The target was an OB-fold nucleic acid binding domain-containing protein from a Deltaproteobacteria bacterium: MARFRLKGKVVRFDKKSDKKLAMVVMKDSENQRHIPVWTPMFSDKVSLFEFLEAWENNTQVQVEGWLNIQPDGRIMLRAYRVDIESHFPHFVD

The starting binder was a nanobody, numbered here sequentially rather than by an antibody scheme: QVQLQESGGGLVQPGGSLRLSCAASGSLSRYLLAGWYRQAPGKQREQVATILRKGRAFYADSVKGRFTISRDNAKNTVYLQMNSLKPEDTAVYYCNAQRLNSRGEYEESWGQGTQVTVSS

All the complexes were models, so the structures and the outcomes drawn from them were predictions, not measurements.

The site centered on a target helix that presented hydrophobic F49, L52 and W55 beside acidic E53 and E56. The binder's L32 and L33 in CDR1 and Q98, L100 and Y106 in CDR3 gathered around target F49, with Y106 also reaching target F42. In CDR2, the binder's own L52 lay against target L52, W55 and E56, while residues 53 to 55 made backbone hydrogen bonds to that glutamate. Binder F58 rested on F13 and K15 of a target strand.

Round 1 tried R53Q, R99Y and Y106L, and predicted binding was weaker than for the starting design. Binder R53 had formed a salt bridge with target E53, Y106 had covered target F42 and F49, and R99 had only grazed F49. The variant could not be placed reliably, so the cost of losing a charge and an aromatic contact was only an inference.

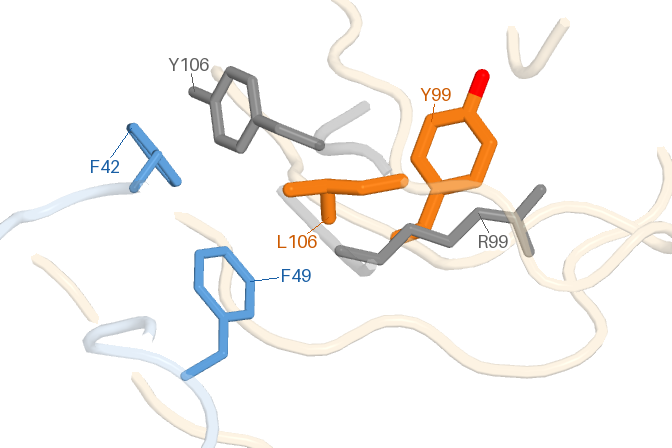
Y106L and R99Y laid onto the earlier pose near target F42 and F49, with old side chains gray, new ones orange and target residues blue. These views use one predicted model apiece and draw its polar contacts as dashes; the text follows the consensus of the predictions, so the two can differ.

In round 2, L52Y, K54N and R56Y were computed to be very unfavorable. Binder L52 had fitted against the helix, K54 had hydrogen-bonded to target N57, and R56 had leaned on target W55. No dependable complex emerged, but two tyrosine rings may have crowded this surface.

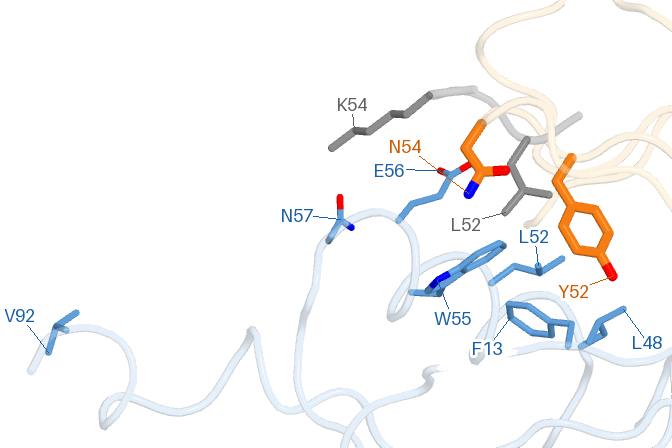
L52Y and K54N beside target L52, W55, E56 and N57.

Round 3 paired F58R with R99L, and the predicted effect was strongly negative. The binding geometry was uncertain. Replacing the ring that had rested on target F13 and K15 with arginine plausibly sacrificed packing and brought two positive charges together.

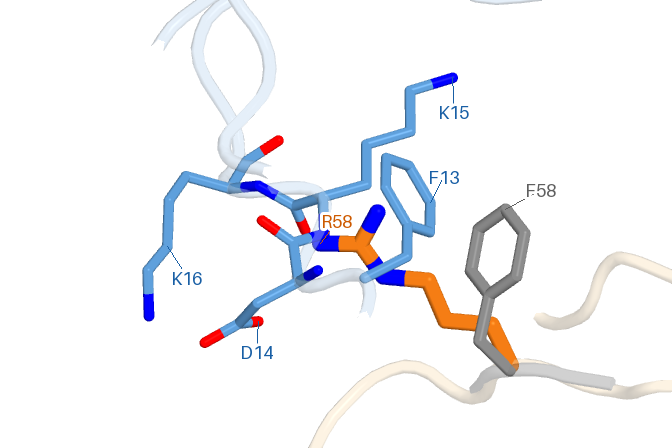
F58R overlaid on the earlier pose, with target F13, D14, K15 and K16.

R53E, R56Y and F58Y, in round 4, were predicted to be very harmful. A glutamate in place of binder R53 would face its former salt-bridge partner, target E53, with a like charge. Repulsion was a reasonable suspect, though there was no trustworthy structure to confirm it.

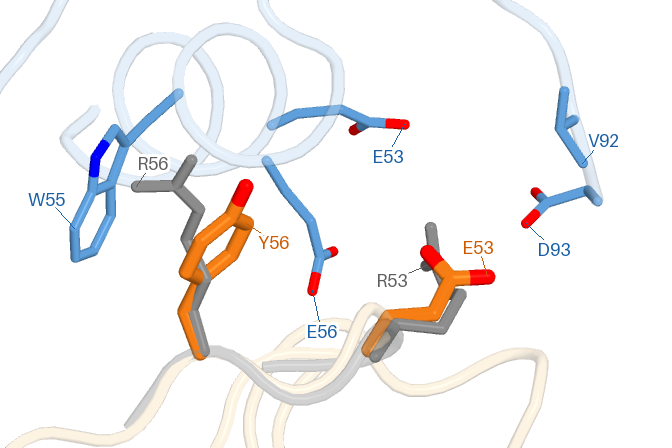
R53E and R56Y placed on the earlier pose near target E53, W55 and E56.

With L32I and L52G in round 5, predicted binding was much weaker. Binder L32 had touched target F49, and binder L52 had filled the space by target L52 and W55. The model gave no clear placement, but glycine would leave no side chain to occupy that space.

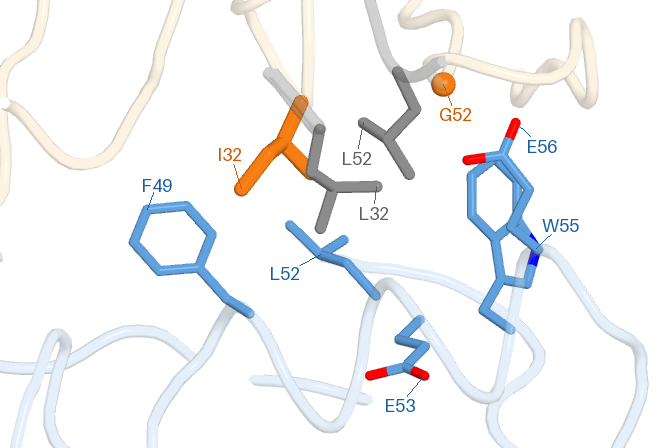
L32I and L52G with target F49, L52, W55 and E56.

Round 6 introduced G55E, R56M and R99V, a combination computed to be unfavorable. Binder G55 had made a backbone hydrogen bond to target E56. A glutamate there might have strained the turn or repelled the acidic helix, although the new contacts could not be established.

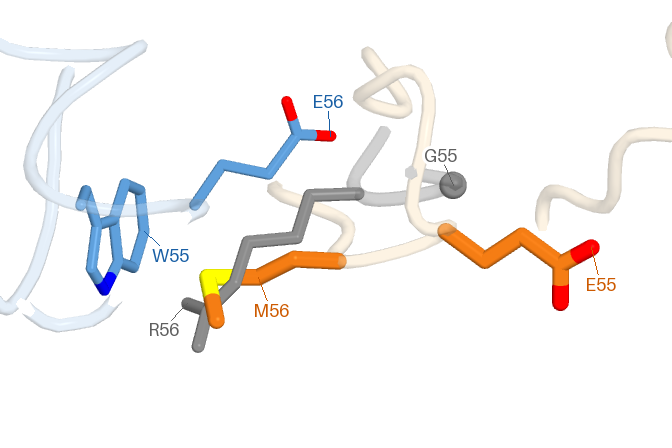
R56M and G55E next to target W55 and E56.

For L52I, R56Y, L100I and Y106W in round 7, the predicted effect was sharply negative. The original side chains had covered both the target's W55 patch and its F42 and F49 pair. Three replacements preserved chemical character, hinting that shape mattered, but no convincing arrangement was found. The starting nanobody remained the best design so far.

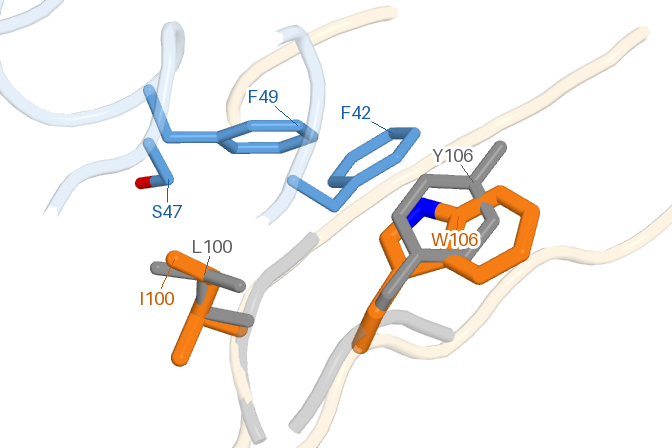
L100I and Y106W superposed on the earlier pose by target F42, S47 and F49.

Round 8 combined R56N, Q98E and R99K, and predicted binding was stronger. The binder shifted on the target. Where Q98 had lain against target F49, E98 formed a salt bridge with target K16. Binder N56 retained the contact with target W55, and K99 remained marginal. The new charge pair was the likeliest explanation, though it was not tested alone. All three replacements were carried forward.

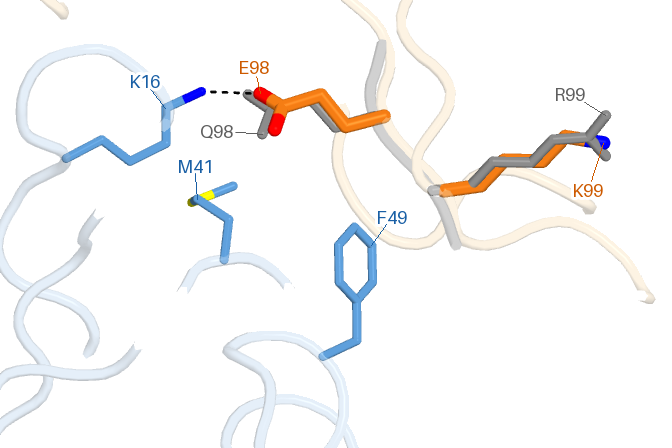
Q98E and R99K near target K16, M41 and F49, with the old binder laid onto the new pose.

In round 9, T50Y, L52I, N96K and K99L were predicted to be very harmful relative to that design. Binder Y50 gained contacts with target F13 and the K15 backbone, but K96 put a positive charge near K15. Binder I52 kept only target W55 among the leucine's partners, and binder K54 lost its hydrogen bond to target N57. These costs apparently outweighed the gains, which included a salt bridge from binder R53 to target E56.

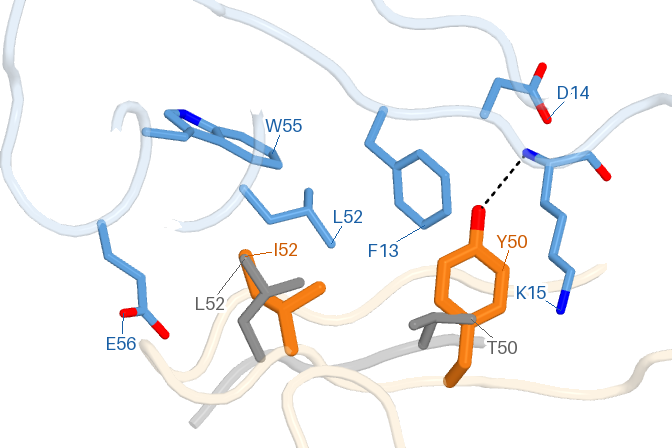
L52I and T50Y among target F13, K15, L52, W55 and E56.

Round 10 brought A34V, R53H, F58T and K99R, and the predicted effect was positive. Binder R53 had by then become peripheral, whereas H53 lay against target E56 and hydrogen-bonded to it. Binder T58 preserved the phenylalanine's packing with target F13 and D14 and added a hydrogen bond to the F13 backbone. Binder L33 traded target F49 for F13, which binder Q47 also reached, while V34 and the restored R99 had little or no contact. Compact polar side chains seemed to suit this arrangement, and the set became the best design so far.

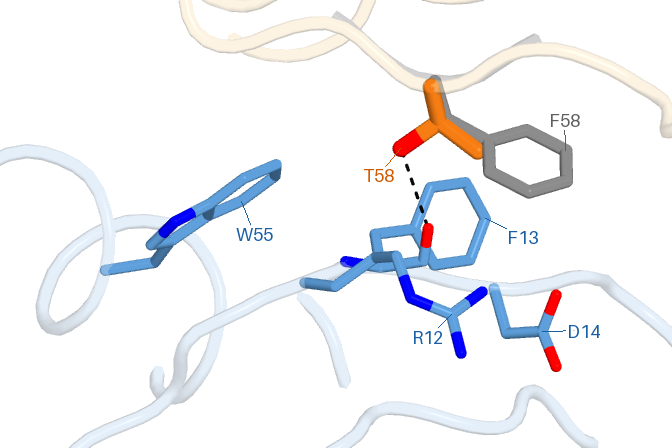
F58T with target R12, F13, D14 and W55.

L52I, N56S, Y106M and E108G, tried in round 11, were computed to be strongly unfavorable. Binder E108 had lacked a stable partner, but L52 and N56 had both met target W55, and Y106 had spanned target M41, F42 and F49. Disturbing both patches was a plausible cause, with the variant's position left unresolved.

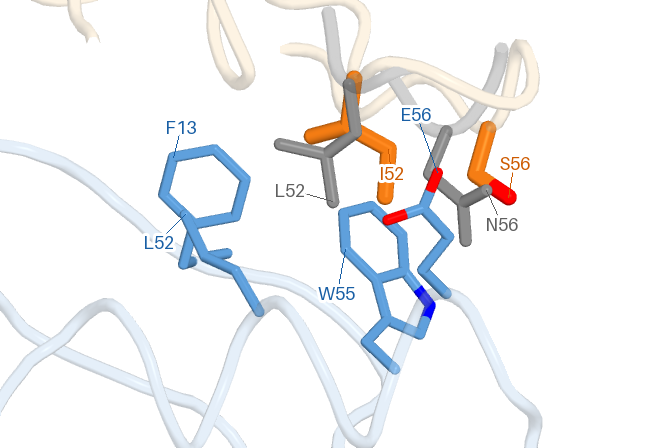
L52I and N56S near target F13, L52, W55 and E56.

Round 12 made L52G and T58S, and predicted binding was far weaker. Serine kept the hydroxyl of the threonine that had bonded to target F13, while glycine removed the whole side chain facing the helix. That pointed toward binder position 52, although no reliable model was available to separate the two.

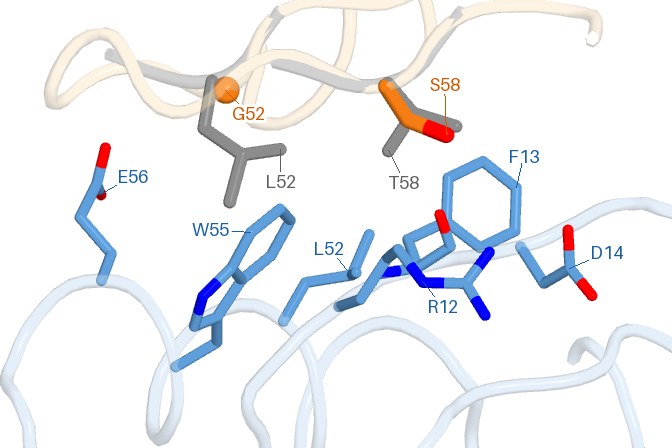
T58S and L52G set on the earlier pose beside target F13, D14, L52 and W55.

In round 13, N101P and G104S were predicted to be helpful. Neither new residue held a steady contact, and of the old pair only G104 had brushed target F42. Between them, however, binder R103 now settled against target D44 and hydrogen-bonded to its backbone. Adding proline and removing glycine both restrict a loop, which may have positioned the arginine. Both replacements were kept.

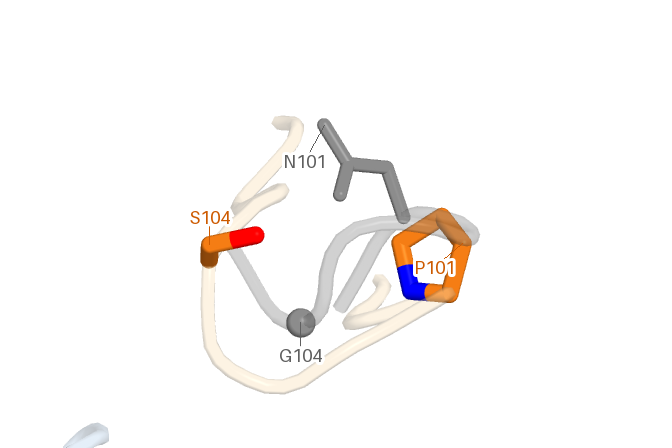
G104S and N101P in the binder, with no target residue near enough to draw.

Round 14 tested H53Q, N56S, L100F and E108R, with a strongly negative predicted effect. The binder moved, and Q53 kept only the histidine's backbone hydrogen bond to target E56, though S56 gained contacts there. Binder F100 still met target F42 and F49. Binder R108 bonded to the backbone of target S17 but sat near positively charged K15, and binder Y37 left target K16 for K15. Repulsion and the rearrangement may both have contributed.

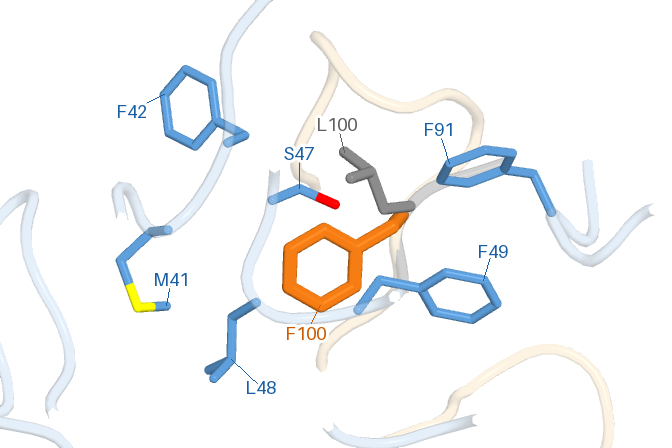
L100F surrounded by target M41, F42, L48 and F49.

After L52I, N56Y, R99Y and Y106E in round 15, predicted binding was much weaker. No credible complex was obtained. Besides altering two residues that had touched target W55, the set exchanged the binder's ring against target F42 and F49 for a carboxylate, probably a poor partner for phenylalanines.

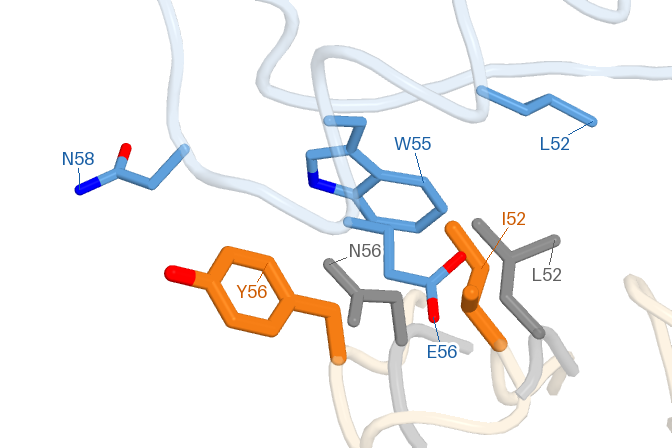
L52I and N56Y beside target L52, W55, E56 and N58.

The round 16 replacements, L52G, L100E and Y106N, were computed to be highly unfavorable. Binder L100 and Y106 had shared target F42 and F49, and binder L52 had rested on the helix. The new geometry was undetermined, but losing so much nonpolar surface presumably undermined both patches.

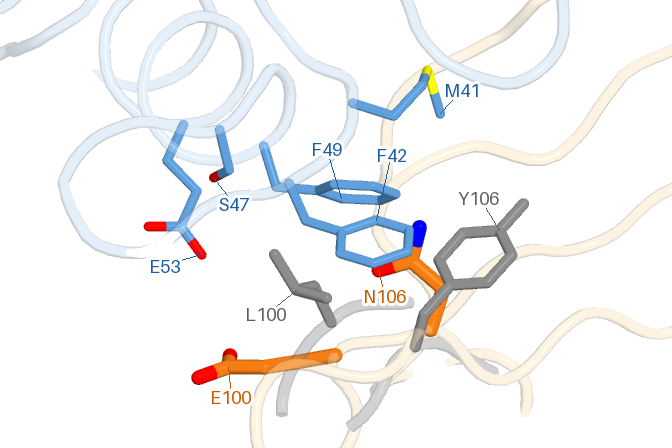
Y106N and L100E mapped onto the earlier pose near target M41, F42 and F49.

T50S, R99G and L100V, in round 17, were predicted to be harmful. Binder S50 only skimmed target F13, where threonine had packed. V100 still reached target F42 and F49, and position 99 stayed peripheral. Binder Y37 again exchanged target K16 for K15, and binder T58 lost target D14, suggesting a poorer fit along the strand despite some new contacts elsewhere.

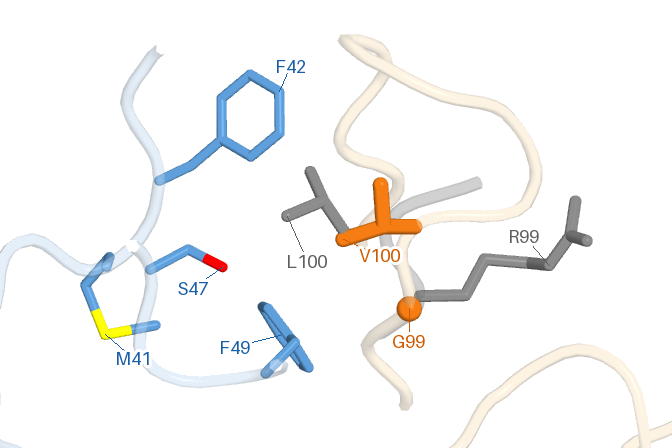
L100V and R99G with target M41, F42, S47 and F49.

The best design overall came from round 13 and carried A34V, R53H, R56N, F58T, Q98E, N101P and G104S. Its predicted binding was far stronger than at the start, and its interface was modeled with confidence.

Its sequence was: QVQLQESGGGLVQPGGSLRLSCAASGSLSRYLLVGWYRQAPGKQREQVATILHKGNATYADSVKGRFTISRDNAKNTVYLQMNSLKPEDTAVYYCNAERLPSRSEYEESWGQGTQVTVSS

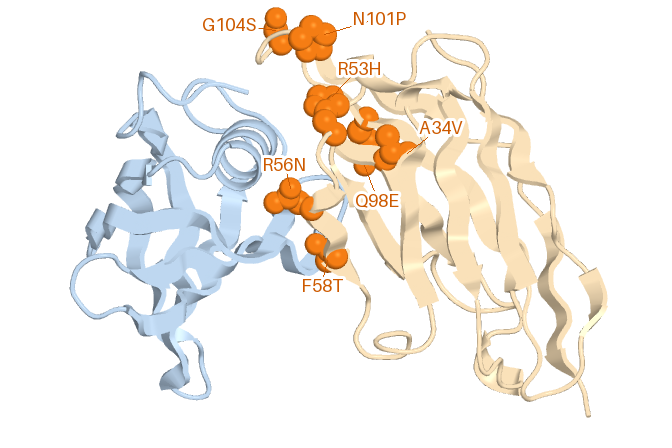
The whole final complex, with the target pale blue, the binder pale orange and side chains that differ from the start as orange spheres.

Taken together, the predictions favored a binder that covered the target's exposed hydrophobic residues with closely fitting side chains. Binder L100 and Y106 lay against target F42 and F49, binder L32 and L33 spanned target F49, L52 and F13, and binder L52 met target L52 and W55. Every variant with glycine, isoleucine or tyrosine at binder position 52 fared much worse, although each carried other replacements too.

Around that core, the predictions favored matched polar groups. These were histidine at binder 53 for target E56, lysine at 54 for target E56 and N57, asparagine at 56 beside target W55, threonine at 58 for the target's F13 backbone, and glutamate at 98, alongside framework Y37 and Q47, for target K16. They also favored a CDR3 with P101 and S104, in which R103 reached the backbone of target D44 and K45 and formed a salt bridge with target E50. They argued against reshaping binder L52, putting tyrosine at 56, shrinking or adding charge to 100 and 106, and placing positive charge near target K15. Because the replacements always came in groups, these preferences were firmer for the combinations than for any single residue.